Designing a nanobody against a thioredoxin-like protein

The target is a thioredoxin-like fold domain-containing protein from Ignavibacterium: MDLTLIVKDNCDACLRVEKALIKLADKRKEIILTVVNIKDLPQPKTQICPALFVNQELYSYGDFNEDKLIAYLQKQYDNGACKNAVYKSN

The starting nanobody, numbered sequentially along its chain: QVQLVESGGGLVQAGDSLRLACAASGITVSTYQMGWFRQAPGKEREYIARIGRRFDVTYYADSVKGRYTISRDNAKNTAYLQMNSLKPEDTANYYCAASRIVSGRKPDLPPDYWGQGTQVTVSS

Predicted structure:
Amino acid sequence: MDLTLIVKDNCDACLRVEKALIKLADKRKEIILTVVNIKDLPQPKTQICPALFVNQELYSYGDFNEDKLIAYLQKQYDNGACKNAVYKSN
Amino acid sequence: QVQLVESGGGLVQAGDSLRLACAASGITVSTYQMGWFRQAPGKEREYIARIGRRFDVTYYADSVKGRYTISRDNAKNTAYLQMNSLKPEDTANYYCAASRIVSGRKPDLPPDYWGQGTQVTVSS
């Protein structure tokens, strides 16, 4: 699973969410987490931070519910194995 | 079993260019953040370049910005570091690394996998 967190400077919610996601990813080896500052993006897809993307799709803004996220990731993992194979063959 | 194998190091003269390669097995380069570190004798290891999977975000240390370019070739499962305008102070052992968890605010997060390194020596 590919998680991307878009953050901005001087953002307490961004720091809080980043810390929580790093702890989650450390426990779950299937997670790839990238935290990127919005100023480093050439074409940002959002102006609201923090923004969490799962497999290139917006999942949430602000704080997240860990149990809901884990359930969502399990669904994406189960579906993504088939979907990714089909998409790559296109 | 994950392996990262660097190649392309050697002895060059100041002003020369060199391209390092990091061939990966056991992981898919496109699904990891790939990075390069270097360590000169008697100095701490320096994170010099990385390329993220999503949004193609790159980072370069100030010491190499404008001279080095990180890239990857997914078909060859290989990351590259193009080094131009080399200086004697670029002399170091260069390491490829792969990370699952990366943040610009926490550059000290350890990578998950390391190569064994390739030596680059730049003579004046």

All structures and binding effects here are computed predictions, not measurements.

Q: Does Gly104Thr, in CDR3, affect predicted binding?

A: It doesn't appear to. Glycine only grazes target Val35, while threonine hydrogen-bonds with target Val35, Asn37 and Asp40 and touches Val36. Binder Ile101 loses target Asp26, which may offset these gains. The starting sequence remains the working design.

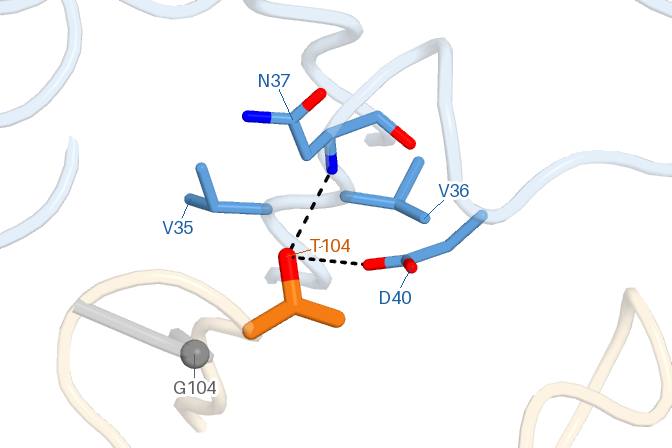
Gly104Thr near target Val35, Val36, Asn37 and Asp40, with the old residue gray, the new one orange and target residues blue. These views use one predicted model apiece and draw its polar contacts as dashes; the discussion ignores those that don't recur across predictions.

Q: Does Phe55Arg+Ser103Val compromise predicted binding?

A: Yes, severely. Originally, Phe55 in CDR2 rests against target Thr4 and Leu41, while Ser103 in CDR3 hydrogen-bonds to target Glu18. The variant has no reliable placement, and this pair alone cannot show which mutation is responsible.

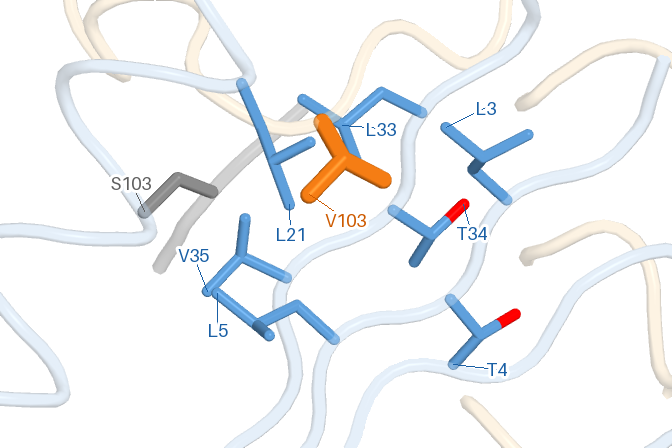
Ser103Val, overlaid on the earlier pose, near target Leu33, Thr34 and Val35.

Q: Is Arg53Pro+Ser103Asp expected to engage the target more strongly?

A: No, less strongly. Proline cannot keep the CDR2 salt bridge from Arg53 to target Asp2, and Asp103 could repel target Glu18. The pose is uncertain, so both explanations are tentative.

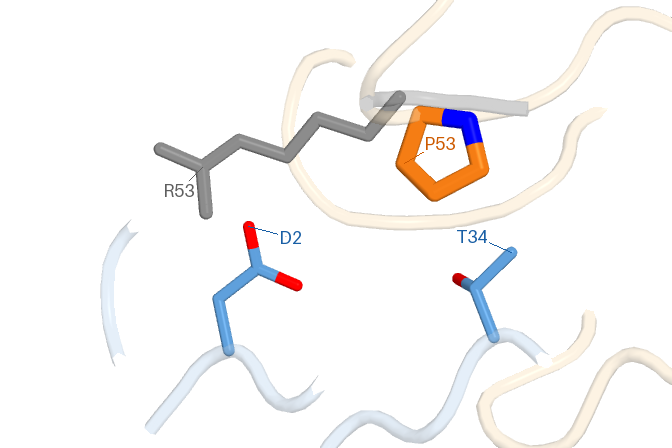
Arg53Pro near target Asp2 and Thr34.

Q: Does Arg53Tyr+Ser103Ala change modelled binding?

A: It seems to: binding weakens sharply. The pair removes the charge facing target Asp2 and the hydroxyl facing target Glu18. No dependable pose emerges, and their effects cannot be separated.

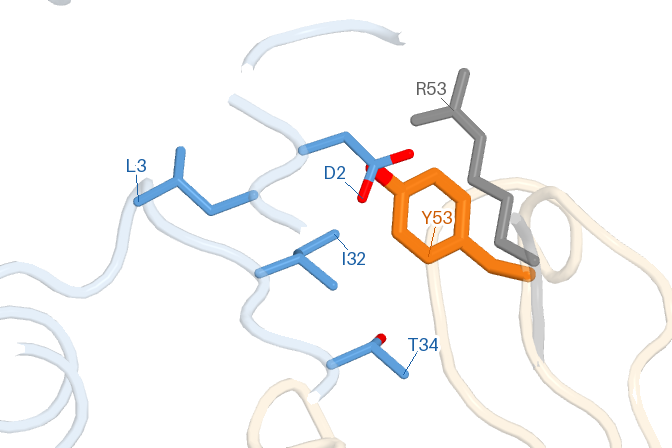
Arg53Tyr, overlaid on the earlier pose, near target Asp2, Ile32 and Thr34.

Q: Is Tyr32Arg+Phe55Val predicted to compromise binding?

A: Yes, badly. Tyr32 in CDR1 lies against target Ile32, and Phe55 covers target Thr4 and Leu41. Losing both rings plausibly costs nonpolar contact, though the variant's position is unresolved.

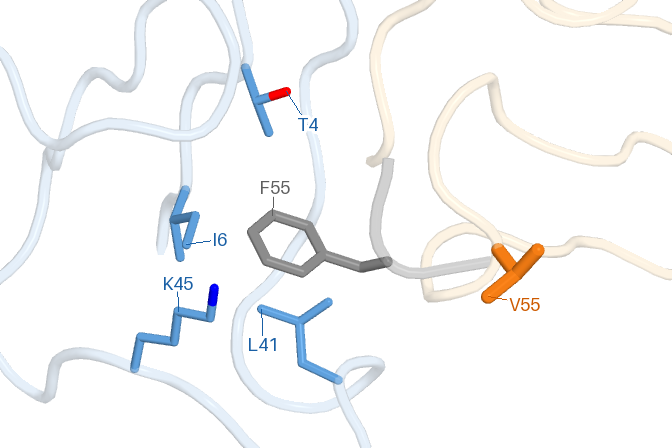
Phe55Val, overlaid on the earlier pose, near target Thr4, Ile6 and Leu41.

Q: Will Ser103Val alone strengthen predicted binding?

A: Yes, and it becomes the working design. Valine gives up the hydrogen bond to target Glu18 but keeps contact with target Val35, a nonpolar neighbor that probably suits it. Binder Gln33 and Gly104 gain hydrogen bonds to target Thr34 and Val35 respectively, while Ile101 and Arg105 lose some contacts. This points to Phe55Arg as the liability in the earlier pair.

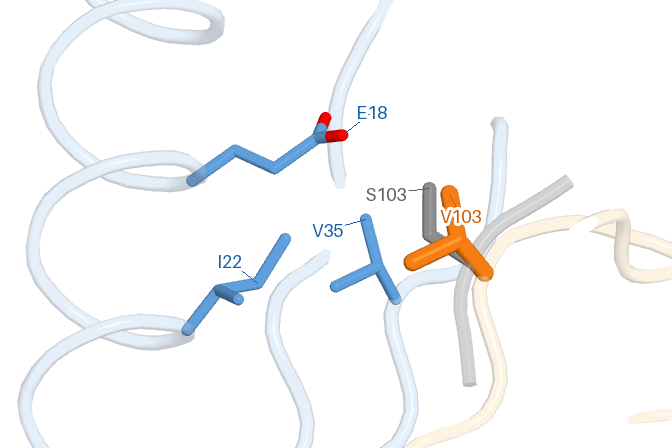
Ser103Val near target Glu18, Ile22 and Val35.

Q: Does Phe55Leu+Ile101Phe affect computed binding?

A: It seems to: binding becomes much weaker. In the working design, Phe55 touches target Thr4, Lys45, Phe53 and Gln56, and Ile101 in CDR3 meets target Ala25 and Leu33. Both replacements are hydrophobic, so shape may be the problem, but there is no trustworthy pose to check.

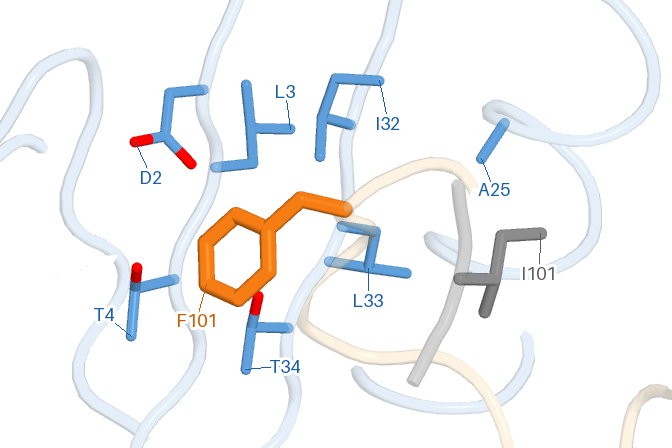
Ile101Phe, overlaid on the earlier pose, near target Ala25, Ile32 and Leu33.

Q: Does Gly52Leu, in CDR2, compromise predicted binding?

A: No, it's an improvement and joins the working design. Glycine makes no steady contact, whereas leucine reaches target Thr34 and Val36, apparently filling unused space over that strand. Binder Arg54 gains a hydrogen bond to target Thr4, and Tyr59 gains one to target Asp40. Binder Phe55 trades target Lys45 and Phe53 for Val36.

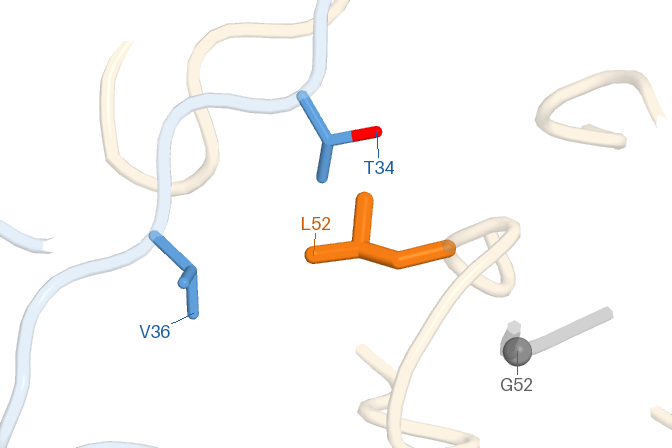
Gly52Leu near target Thr34 and Val36.

Q: Is Arg53Lys expected to engage the target more strongly?

A: No, about as strongly. Lysine preserves the positive charge and the salt bridge to target Asp2, so the two seem interchangeable here. The working design keeps arginine.

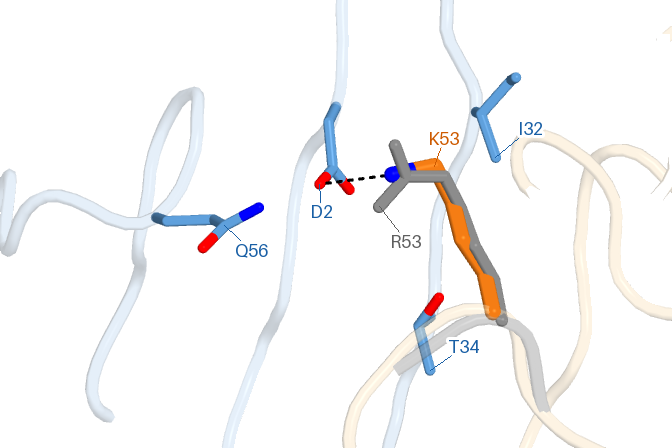
Arg53Lys near target Asp2, Ile32, Thr34 and Gln56.

Q: Does Arg53Pro+Gly104Thr affect modelled binding?

A: It seems to: binding improves, and both mutations enter the working design. Pro53 settles against target Thr34, while binder Arg54 takes over the salt bridge to target Asp2. Thr104 keeps the backbone hydrogen bond with target Val35, adds another bond to that backbone and touches target Val36. Binder Gln33 and Leu52 lose target Thr34. Threonine alone was neutral in the starting design, but the background has changed, so neither mutation can take sole credit.

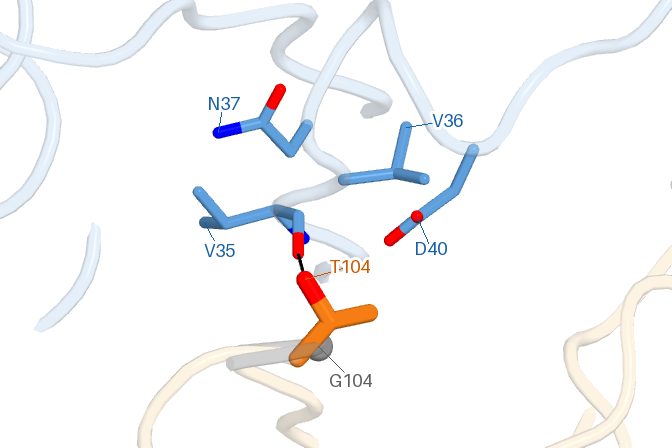
Gly104Thr near target Val35, Val36, Asn37 and Asp40.

Q: Does Ile101Tyr compromise predicted binding?

A: Yes, greatly. Isoleucine sits against Ala25 and Asp26 on a target helix. Tyrosine hydrogen-bonds to Asp26 and reaches target Leu33, but loses Ala25. The contacts hardly explain so large a drop, though a bulky ring may fit poorly here, as the earlier pair containing Phe101 also allows.

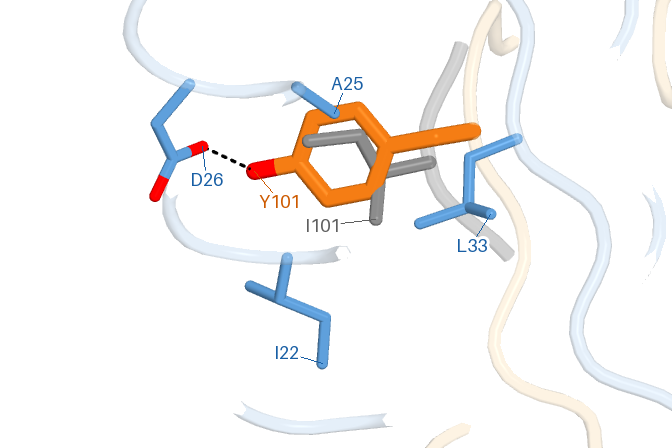
Ile101Tyr near target Ile22, Ala25, Asp26 and Leu33.

Q: Will Thr104Ile strengthen computed binding?

A: No, it weakens it. The backbone pairing with target Val35 survives, but the extra hydrogen bond and the contact with target Val36 disappear. Both residues are beta-branched, so threonine's hydroxyl and smaller size probably make the difference.

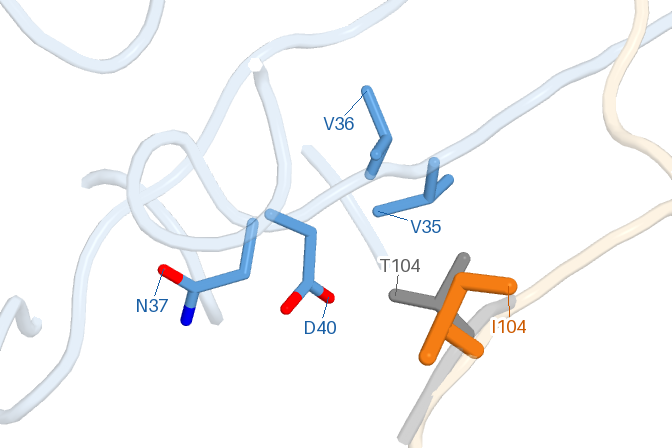
Thr104Ile near target Val35, Val36, Asn37 and Asp40.

Q: Does Pro53Gln alter predicted binding?

A: It seems to: binding weakens. Glutamine replaces proline's close contact with target Thr34 with a hydrogen bond, and binder Val102 loses its hold on that residue. Proline's compact, rigid ring may support this arrangement better than a flexible polar chain.

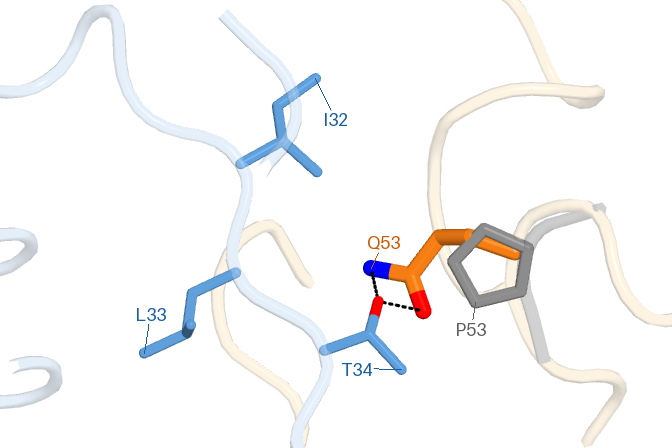
Pro53Gln near target Ile32, Leu33 and Thr34.

Q: Is Thr31Lys, in CDR1, expected to compromise binding?

A: No, it matches the working design, which stays unchanged. Threonine only brushes target Asp2 and Ile32, and lysine brushes just Ile32, forming no salt bridge. The position appears peripheral.

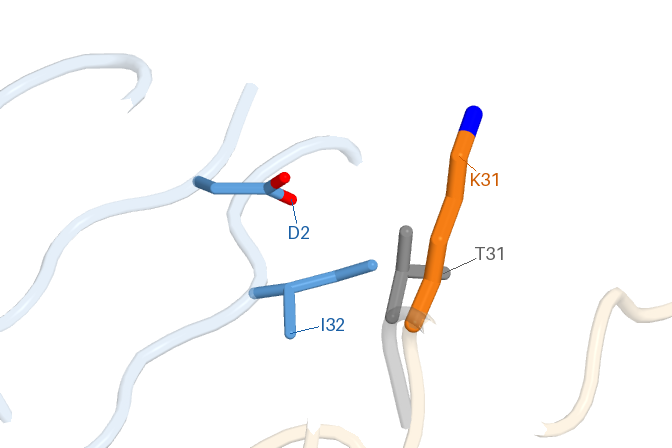
Thr31Lys near target Asp2 and Ile32.

Q: Is Pro53Arg+Val103Pro predicted to engage the target more strongly?

A: No, far less strongly. Arg53 regains its salt bridge to target Asp2 but leaves Thr34. Val103 nestles against target Ile22 and Val35, which Pro103 scarcely reaches. Proline might also distort the CDR3 stretch that pairs with the target strand, although the two mutations are not separated here.

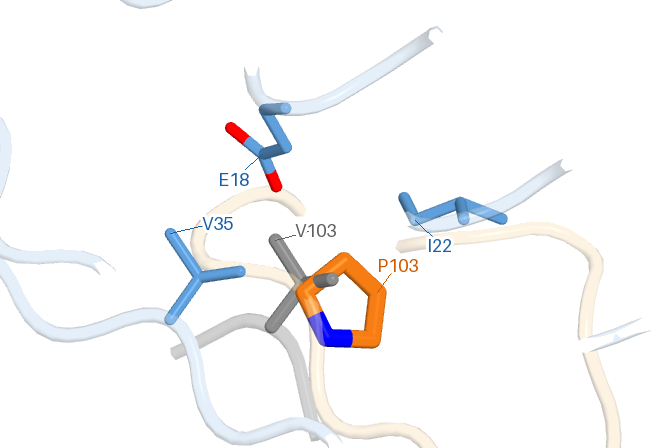
Val103Pro near target Glu18, Ile22 and Val35.

Q: Does Phe55Ser+Pro111Ala affect computed binding?

A: It seems to: binding weakens. Serine loses the ring's contacts with target Thr4 and Leu41, and binder Arg54 loses target Gln56. Position 111 in CDR3 makes no steady contact either way. The missing ring is the likelier cause, though Ala111 could affect loop shape.

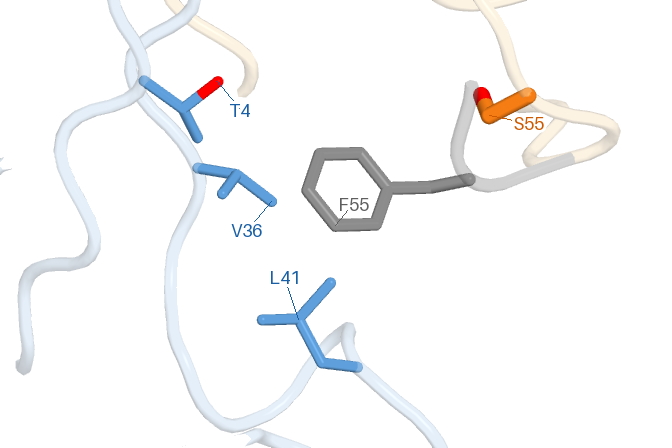
Phe55Ser near target Thr4, Val36 and Leu41.

Q: Does Val102Leu, in CDR3, compromise predicted binding?

A: Yes, it does. Leucine keeps the backbone hydrogen bonds with target Leu33 and Val35 but loses contact with Thr34. Binder Gln33 and Leu52 regain contacts, while Arg100 and Ile101 each lose one. Beta-branched valine probably suits this strand-like stretch better.

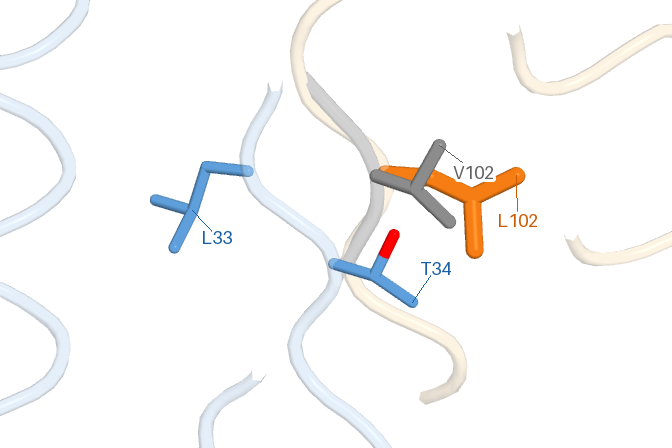
Val102Leu near target Leu33 and Thr34.

The best design carries Gly52Leu+Arg53Pro+Ser103Val+Gly104Thr. It is predicted to bind far better than the start, with moderate confidence in its interface.

Its sequence is: QVQLVESGGGLVQAGDSLRLACAASGITVSTYQMGWFRQAPGKEREYIARILPRFDVTYYADSVKGRYTISRDNAKNTAYLQMNSLKPEDTANYYCAASRIVVTRKPDLPPDYWGQGTQVTVSS

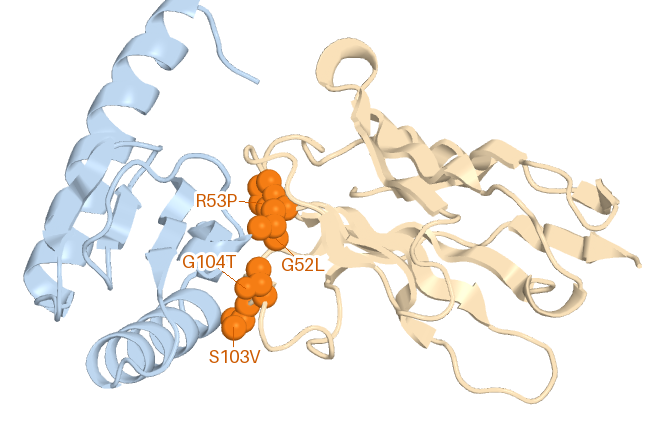
The final complex, with the target pale blue, the binder pale orange and the changed side chains as orange spheres.

The predictions favor a CDR3 that pairs with the target's strand at Leu33 and Val35, through the backbones of binder Arg100, Val102 and Thr104. Arg100 also hydrogen-bonds to the backbone of target Ala25 and Ile31, and Arg105 forms a salt bridge with target Glu18, though neither was varied. Between them, branched side chains are favored: isoleucine at 101 against target Ala25, valine at 102 against Thr34, valine at 103 against Ile22 and Val35, and hydroxyl-bearing threonine at 104 beside Val36.

In CDR2, the predictions favor leucine at 52 over target Val36, proline at 53 against Thr34, a positive charge facing Asp2, and phenylalanine at 55 over Thr4 and Leu41. Binder Tyr32 and Tyr59 flank these, meeting target Ile32 and Asp40 respectively.

They disfavor tyrosine at 101, leucine at 102, isoleucine at 104 and glutamine at 53. Proline at 103 and replacements for Phe55 also look risky, although these appear only in paired mutations.